Researcher: A lone tryptophan stands out in the binding site of this target, a bacterial HTH marR-type domain-containing protein.

The target sequence is: MKEMTIDYTLRATWQSVARMYNEEAKGFGSTMAVGFTLLSIDPKTGTPSTALGPKMGMEATSLSRILKSMEEKGLIERKPNPKDGRGVLIHLTEFGLEKRNDSKNAVFNFNDKVKANVTEEQLNNFFEVMDTINRLISEKNITIKESTTN

The starting 66-residue minibinder is: DMFSELMRAIAEAYEEAGGDPDEAWRRSYDAARRFNRRVLREGGGDDSPPAQLAQLFMFILAVERN

The predicted pose of the binder on its target:
Amino acid sequence: MKEMTIDYTLRATWQSVARMYNEEAKGFGSTMAVGFTLLSIDPKTGTPSTALGPKMGMEATSLSRILKSMEEKGLIERKPNPKDGRGVLIHLTEFGLEKRNDSKNAVFNFNDKVKANVTEEQLNNFFEVMDTINRLISEKNITIKESTTN
Amino acid sequence: DMFSELMRAIAEAYEEAGGDPDEAWRRSYDAARRFNRRVLREGGGDDSPPAQLAQLFMFILAVERN
């Protein structure tokens, strides 16, 4: 069995976390992308649909599909944008606000579960190692291996 | 690979922030946002593994500030 490397472990673990969030979102009849969209909309004033794509780094076509699905599920509503006659404001419904909070709680719950299963010292050491890795990469003091080996 | 590329962009954002946590947040978010947009422009799709990684990062950052 070859040795696991730091970069292989980071990639595998992050991908597992991403799959977990997507599976939890499916339990709500949703996706992680929907949760991200819910968090990107201002809960009090709404957000212009034309500002949402750039804010999220998404193309208008992909975002339009997501927003249509969210509207069909009752998470958002569209209102005319008084400052842009051809645009709309995307507002969260009461149900959308509820699901926005559920999305935040999924992150809190994951973090709480991990913290309950490690020592404080283990967690502190983990973050120190992550900080060291990020610093070395930023300073270009390390040759990055292109594949996991060992 | 795409994970290493995203992590480098985030690390550079942290260093450019010079220890200011608000600037680190903003620069890190922008790095992930630009990465996500590039993946989509290159035909990766919003459900592709690289796009999901960037969106997860932005999602977690958004939870932190909300």

Modeller: That is target Trp14, which binder Phe3, Leu53 and Leu56 initially rest against. All structures and binding changes here are computed, not measured in a lab.

Researcher: The first step is Arg33Gln/Asn36Leu, in the binder's second helix. Arg33 lies against target Lys55, and Asn36 hydrogen-bonds to the backbone of target Met56 and Gly57. What is the expected affinity change?

Modeller: A decrease. The variant has no reliably modelled placement, and this step cannot separate the two edits.

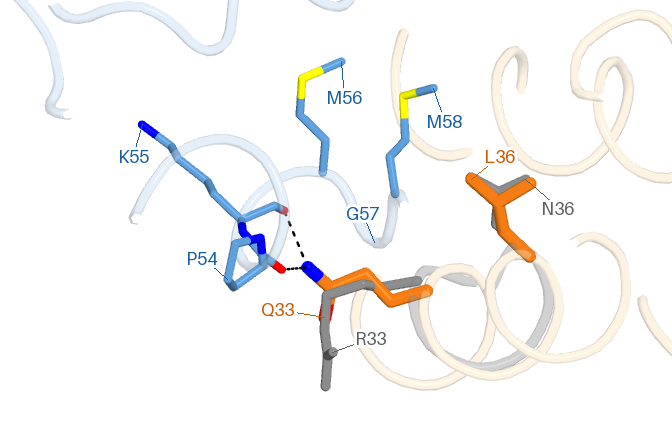
Arg33Gln/Asn36Leu near target Pro54 through Met58, with old side chains gray, new ones orange and target residues blue. Only one of the repeated predictions is pictured each time, with dashes for its possible hydrogen bonds; the text counts only contacts that most of the models share.

Researcher: Binder Arg37, on the same helix, contacts target Gly57. Does Arg37Asn gain or lose affinity?

Modeller: It loses predicted affinity. Asparagine still contacts Gly57, so the contacts leave the loss unexplained.

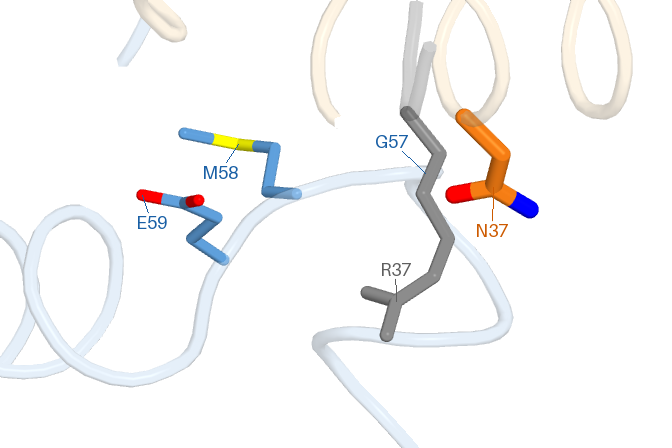
Arg37Asn near target Gly57, Met58 and Glu59.

Researcher: Phe59, in the binder's third helix, sits against target Gly35, Phe36, Leu39, Ser103 and Val107. True or false: Phe59Tyr changes binding very little.

Modeller: True, as predicted, so the starting design stays. Tyrosine adds contact with target Met32 and a hydrogen bond to the Ser103 backbone, while binder Ala62 leaves target Leu39. The additions apparently bring no net benefit.

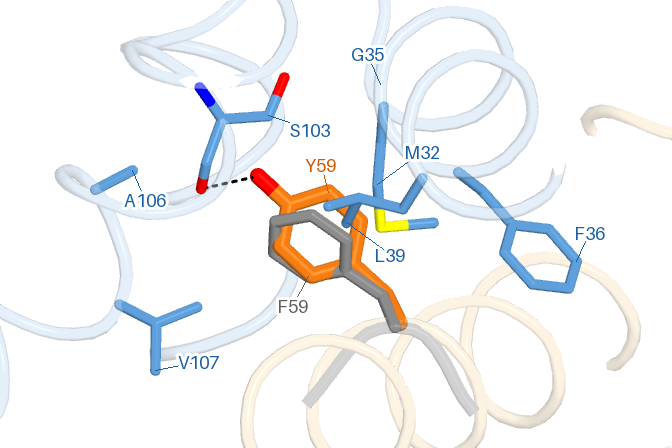
Phe59Tyr among target Met32, Phe36, Leu39, Ser103 and Val107.

Researcher: In a binder loop, Asp46 touches target Met58 and forms a salt bridge with Arg65. Binder Gln52, in the third helix, touches target Met32. What change is expected for Asp46Leu/Gln52Asn?

Modeller: An increase in predicted affinity, making this the best design so far. Leu46 nestles against target Ala33, Met58 and Ile66, Asn52 hydrogen-bonds to target Asn22, and binder Gln55 reaches Met58. Leucine plausibly suits that nonpolar patch, though either edit could be responsible.

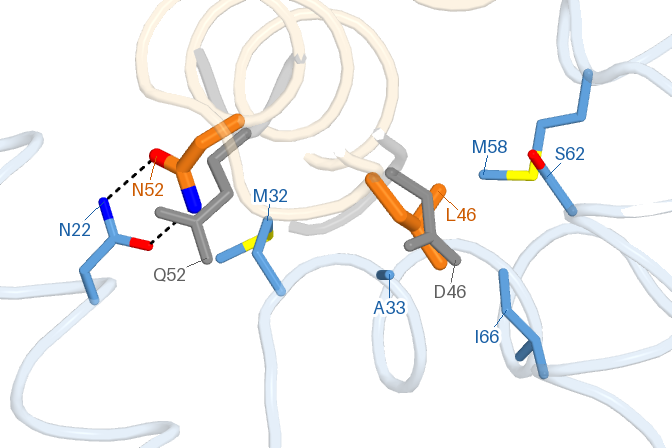
Asp46Leu/Gln52Asn near target Asn22, Met32, Ala33, Met58 and Ile66, with the old binder laid onto the new pose.

Researcher: With Leu46 on that patch, tell me whether Leu46Phe gains or loses affinity.

Modeller: It is predicted to lose affinity. The ring meets target Met58, Ser62 and Ile66 but not Ala33, and binder Gln55 leaves Met58. It probably fits less snugly than leucine, which stays.

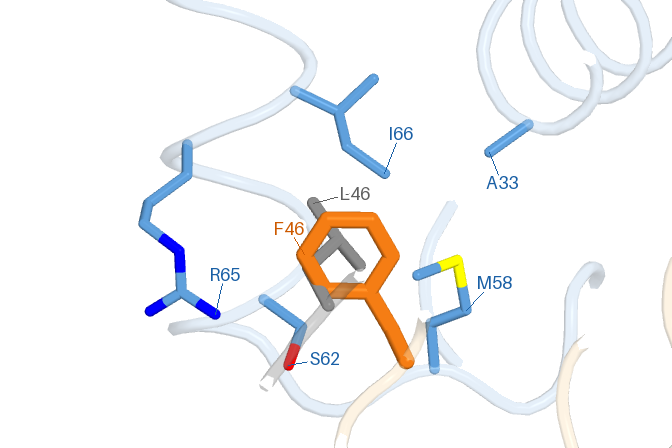
Leu46Phe near target Ala33, Met58, Ser62 and Ile66.

Researcher: Back to binder Asn36 and its hydrogen bonding to the target's Met56 and Gly57 backbone. True or false: Asn36Trp changes binding very little.

Modeller: False; predicted binding deteriorates sharply. No dependable bound arrangement emerges, perhaps because the indole is too bulky beside this loop.

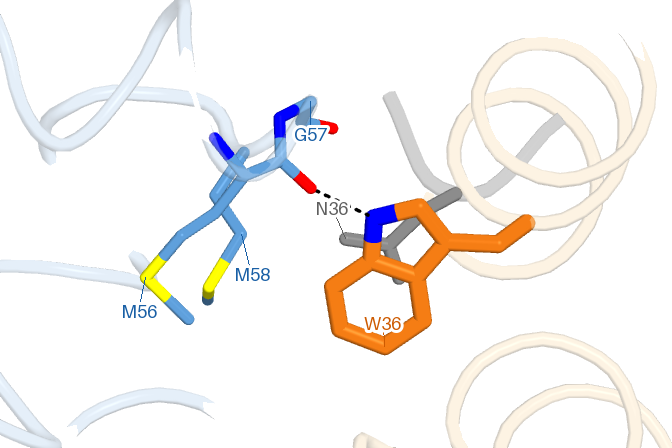
Asn36Trp near target Met56, Gly57 and Met58.

Researcher: What is the expected affinity change when Asn36Ala replaces that same backbone-binding amide?

Modeller: A large decrease. Alanine only grazes target Gly57. It cannot make the side-chain hydrogen bonds and probably fills too little space to compensate.

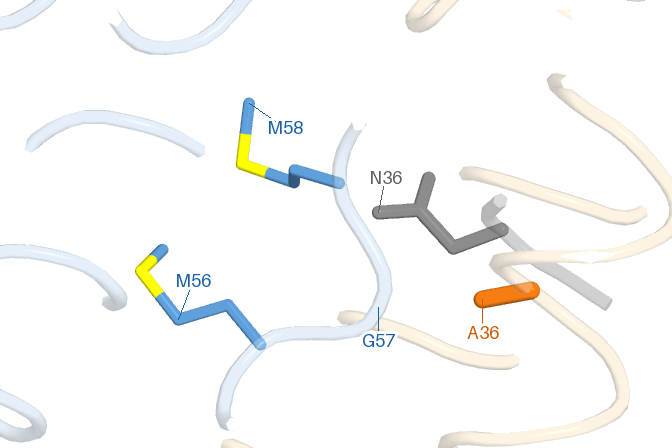
Asn36Ala near target Met56, Gly57 and Met58.

Researcher: And Asn36Leu alone, facing the same target backbone: does it gain or lose affinity?

Modeller: It gains predicted affinity and is carried forward. Leucine lightly brushes target Met56, Gly57 and Met58. Binder Arg33 gains contact with Met56, while binder Arg37 loses a backbone hydrogen bond with Gly57. A medium-sized side chain may fit best, although such light contacts explain little.

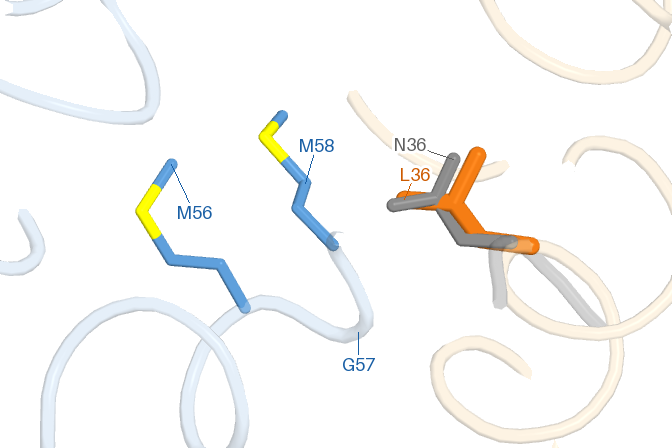
Asn36Leu near target Met56, Gly57 and Met58.

Researcher: Further along that binder helix, Leu40 rests on target Met58 and Arg41 skims target Glu59. True or false: Leu40Phe/Arg41Lys changes binding very little.

Modeller: False; modelled binding deteriorates. Phe40 contacts Met58 and Glu59, Lys41 still skims Glu59, and binder Gln55 loses Met58. The ring may crowd that methionine, but neither edit is isolated.

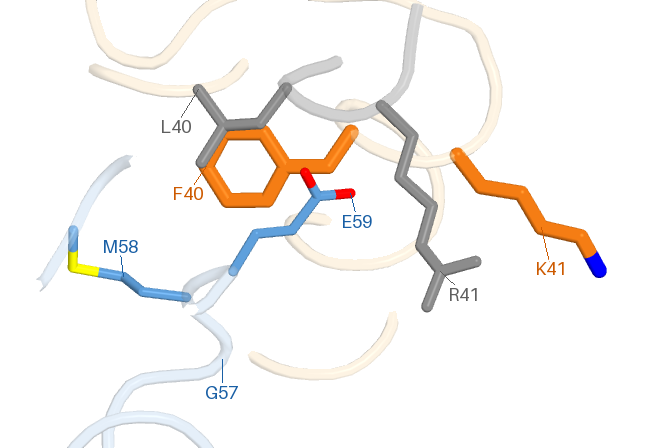
Leu40Phe/Arg41Lys near target Gly57, Met58 and Glu59.

Researcher: Binder Glu42, also in the second helix, has no lasting contact with the target. What affinity change is expected for Glu42Ala?

Modeller: None to speak of, so Glu42 stays. Alanine makes no consistent contact either. Binder Arg41 gains a salt bridge with target Glu59, without evident benefit.

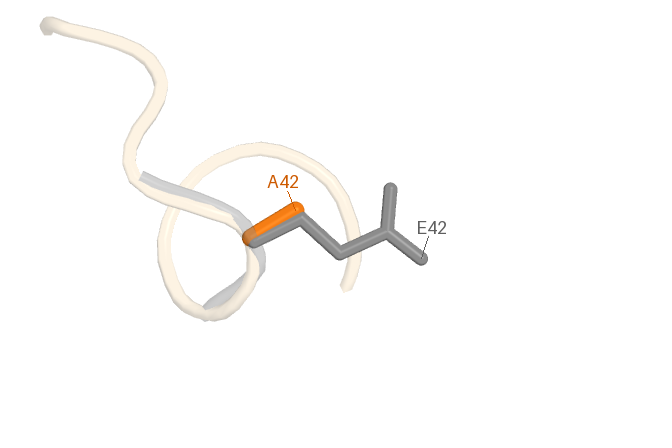
Glu42Ala with the old binder laid onto the new pose and no target residue close enough to draw.

Researcher: Binder Arg37 now grazes target Gly53, Pro54 and Gly57. Val63, in the third helix, contacts target Leu39, Lys104, Val107 and Phe108. Does Arg37Tyr/Val63Met gain or lose affinity?

Modeller: It loses a great deal of predicted affinity. Tyr37 meets target Gly57 and Glu59, with a backbone hydrogen bond to Gly57, while Met63 misses Leu39. Binder Arg33 loses its packing against target Met56 and Gly57, and binder Asn52 its bond to target Asn22. Either replacement might be unsettling the wider interface.

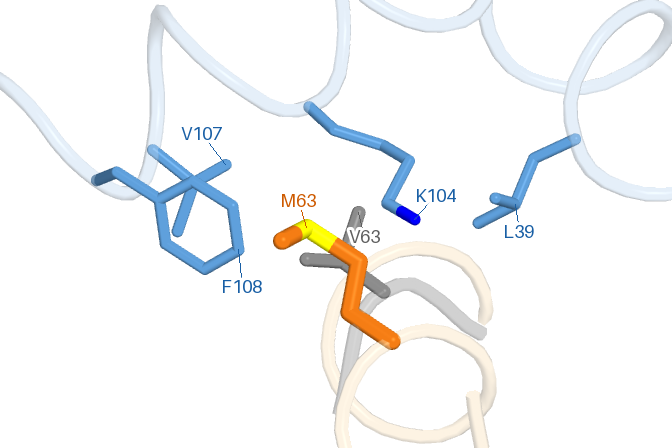
Val63Met near target Leu39, Lys104, Val107 and Phe108.

Researcher: Binder Leu36 only brushes target Met56 through Met58. True or false: compared with the best design so far, Leu36Tyr changes binding very little.

Modeller: False; predicted binding deteriorates greatly. Tyrosine presses on target Gly57 and Met58, and nearby binder residues gain contacts, but binder Leu46 loses target Ile66 and binder Gln55 loses Met58. As with tryptophan, a large ring probably disturbs the fit.

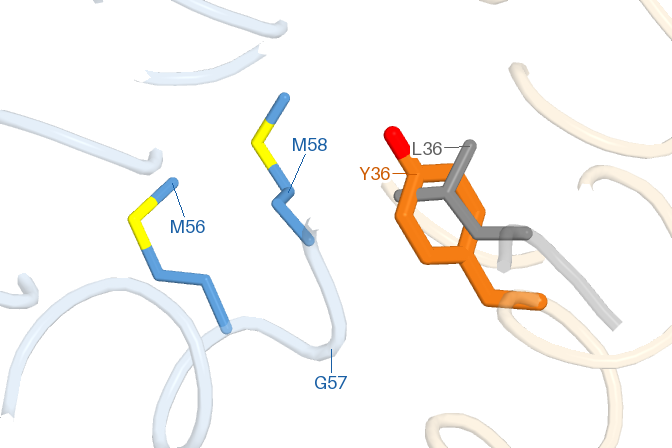
Leu36Tyr near target Met56, Gly57 and Met58.

Researcher: Binder Arg33 hydrogen-bonds to the target's Pro54 backbone and lies along Lys55, Met56 and Gly57. What is the expected affinity change for Arg33Gln alone?

Modeller: A large decrease. Glutamine hydrogen-bonds to the Pro54 and Lys55 backbone but loses the packing, suggesting that arginine's length matters. This edit may also account for the first step's result.

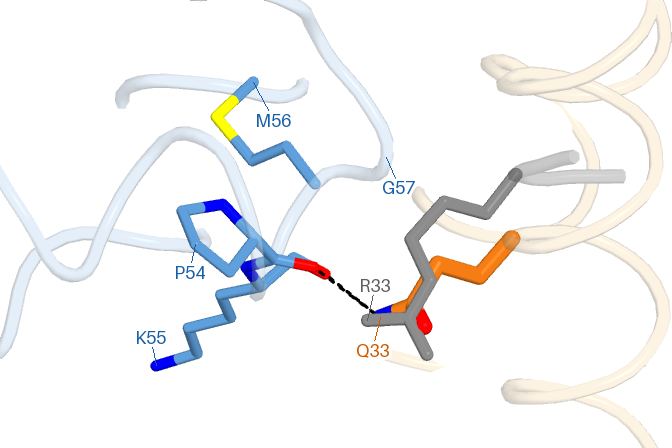
Arg33Gln near target Pro54, Lys55, Met56 and Gly57.

Researcher: Binder Asn52 hydrogen-bonds to target Asn22. Tell me whether the reversal, Asn52Gln, gains or loses affinity.

Modeller: It loses computed affinity, so asparagine stays. Glutamine keeps that bond, and the contacts do not explain why the shorter amide is preferred.

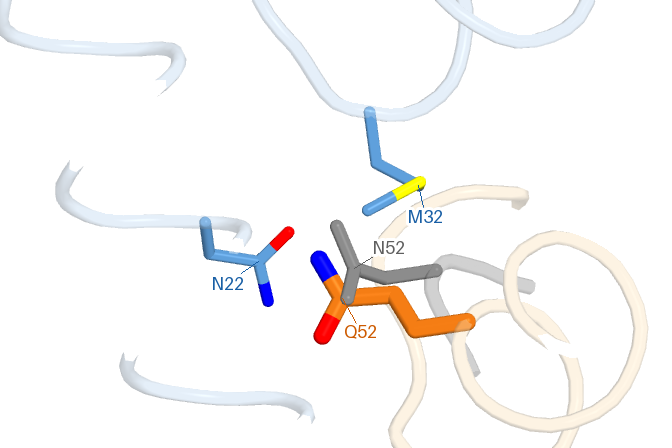
Asn52Gln near target Asn22 and Met32.

Researcher: Binder Phe59 now contacts target Met32, Gly35, Phe36, Leu39, Ser103 and Val107. True or false: Phe59Ser changes binding very little.

Modeller: False; predicted binding improves, and the edit is kept. Serine touches only Val107, and the binder shifts. Its Met2 reaches target Asn22, and its Phe3 trades target Arg11 for Val17 and Ala18. Binder Asn52 loses its bond to Asn22, and binder Gln55 leaves target Met58. Removing the ring may let the helices settle in a way that neither phenylalanine nor tyrosine allows.

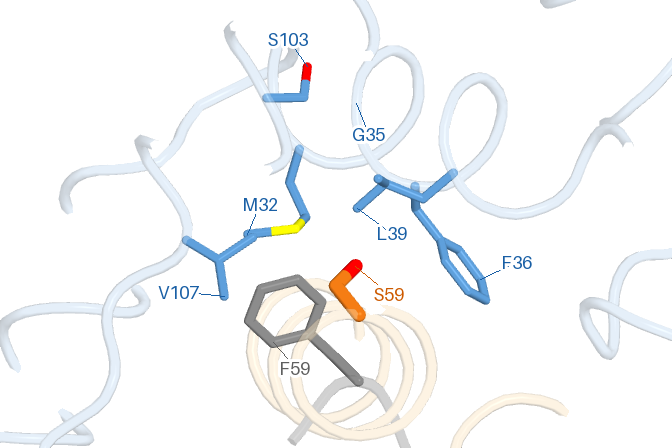
Phe59Ser among target Met32, Phe36, Leu39, Ser103 and Val107.

Researcher: In this pose, binder Leu40 just reaches target Gly57, and binder Val63 rests on target Leu39 and Lys104. What affinity change is expected for Leu40Ser/Val63Gln?

Modeller: A large decrease, with no trustworthy placement of the binder. Both edits make nonpolar positions polar, which may cost packing, but their effects cannot be separated.

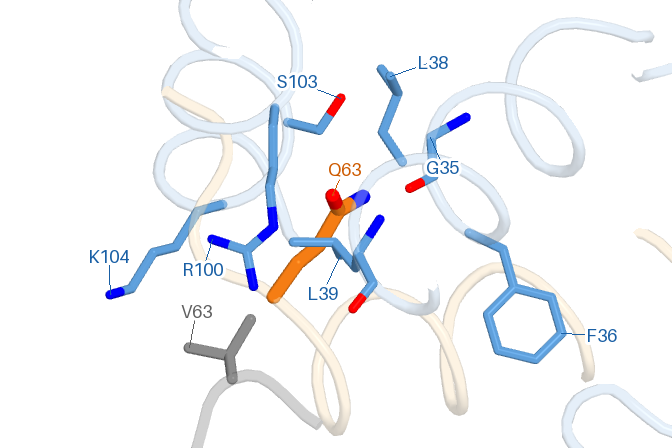
Val63Gln near target Phe36, Leu39, Arg100 and Lys104, with the variant laid onto the earlier design's pose.

Researcher: Which design is best overall?

Modeller: The one carrying Asn36Leu/Asp46Leu/Gln52Asn/Phe59Ser, predicted to bind far better than the start.

Its sequence is: DMFSELMRAIAEAYEEAGGDPDEAWRRSYDAARRFLRRVLREGGGLDSPPANLAQLFMSILAVERN

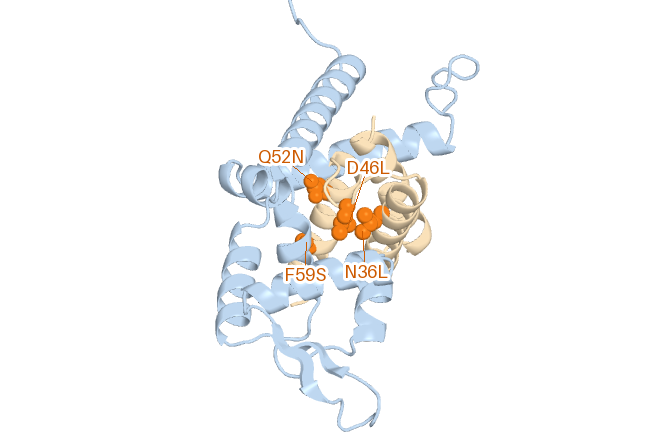
The whole final complex, target pale blue and binder pale orange, with side chains that differ from the start as orange spheres.

Researcher: What does this target want from a binder?

Modeller: The predictions favor a nonpolar face against its helices. Binder Phe3 and Met7 cover target Trp14, while binder Phe3, Leu53, Leu56 and Phe57 gather around target Tyr21, and binder Val63 meets target Leu39 and Lys104. Along the target's Pro54 to Gly57 stretch, they favor backbone hydrogen bonds from binder Tyr29 and from long arginines at 33 and 37, which also pack there.

They also favor leucine at binder positions 36 and 46, the shorter amide at 52 and a small serine at 59. They disfavor aromatic rings at 36 and 46, alanine at 36, and shortening either arginine. Leu40 and Val63 seem worth keeping, though that evidence comes only from paired edits.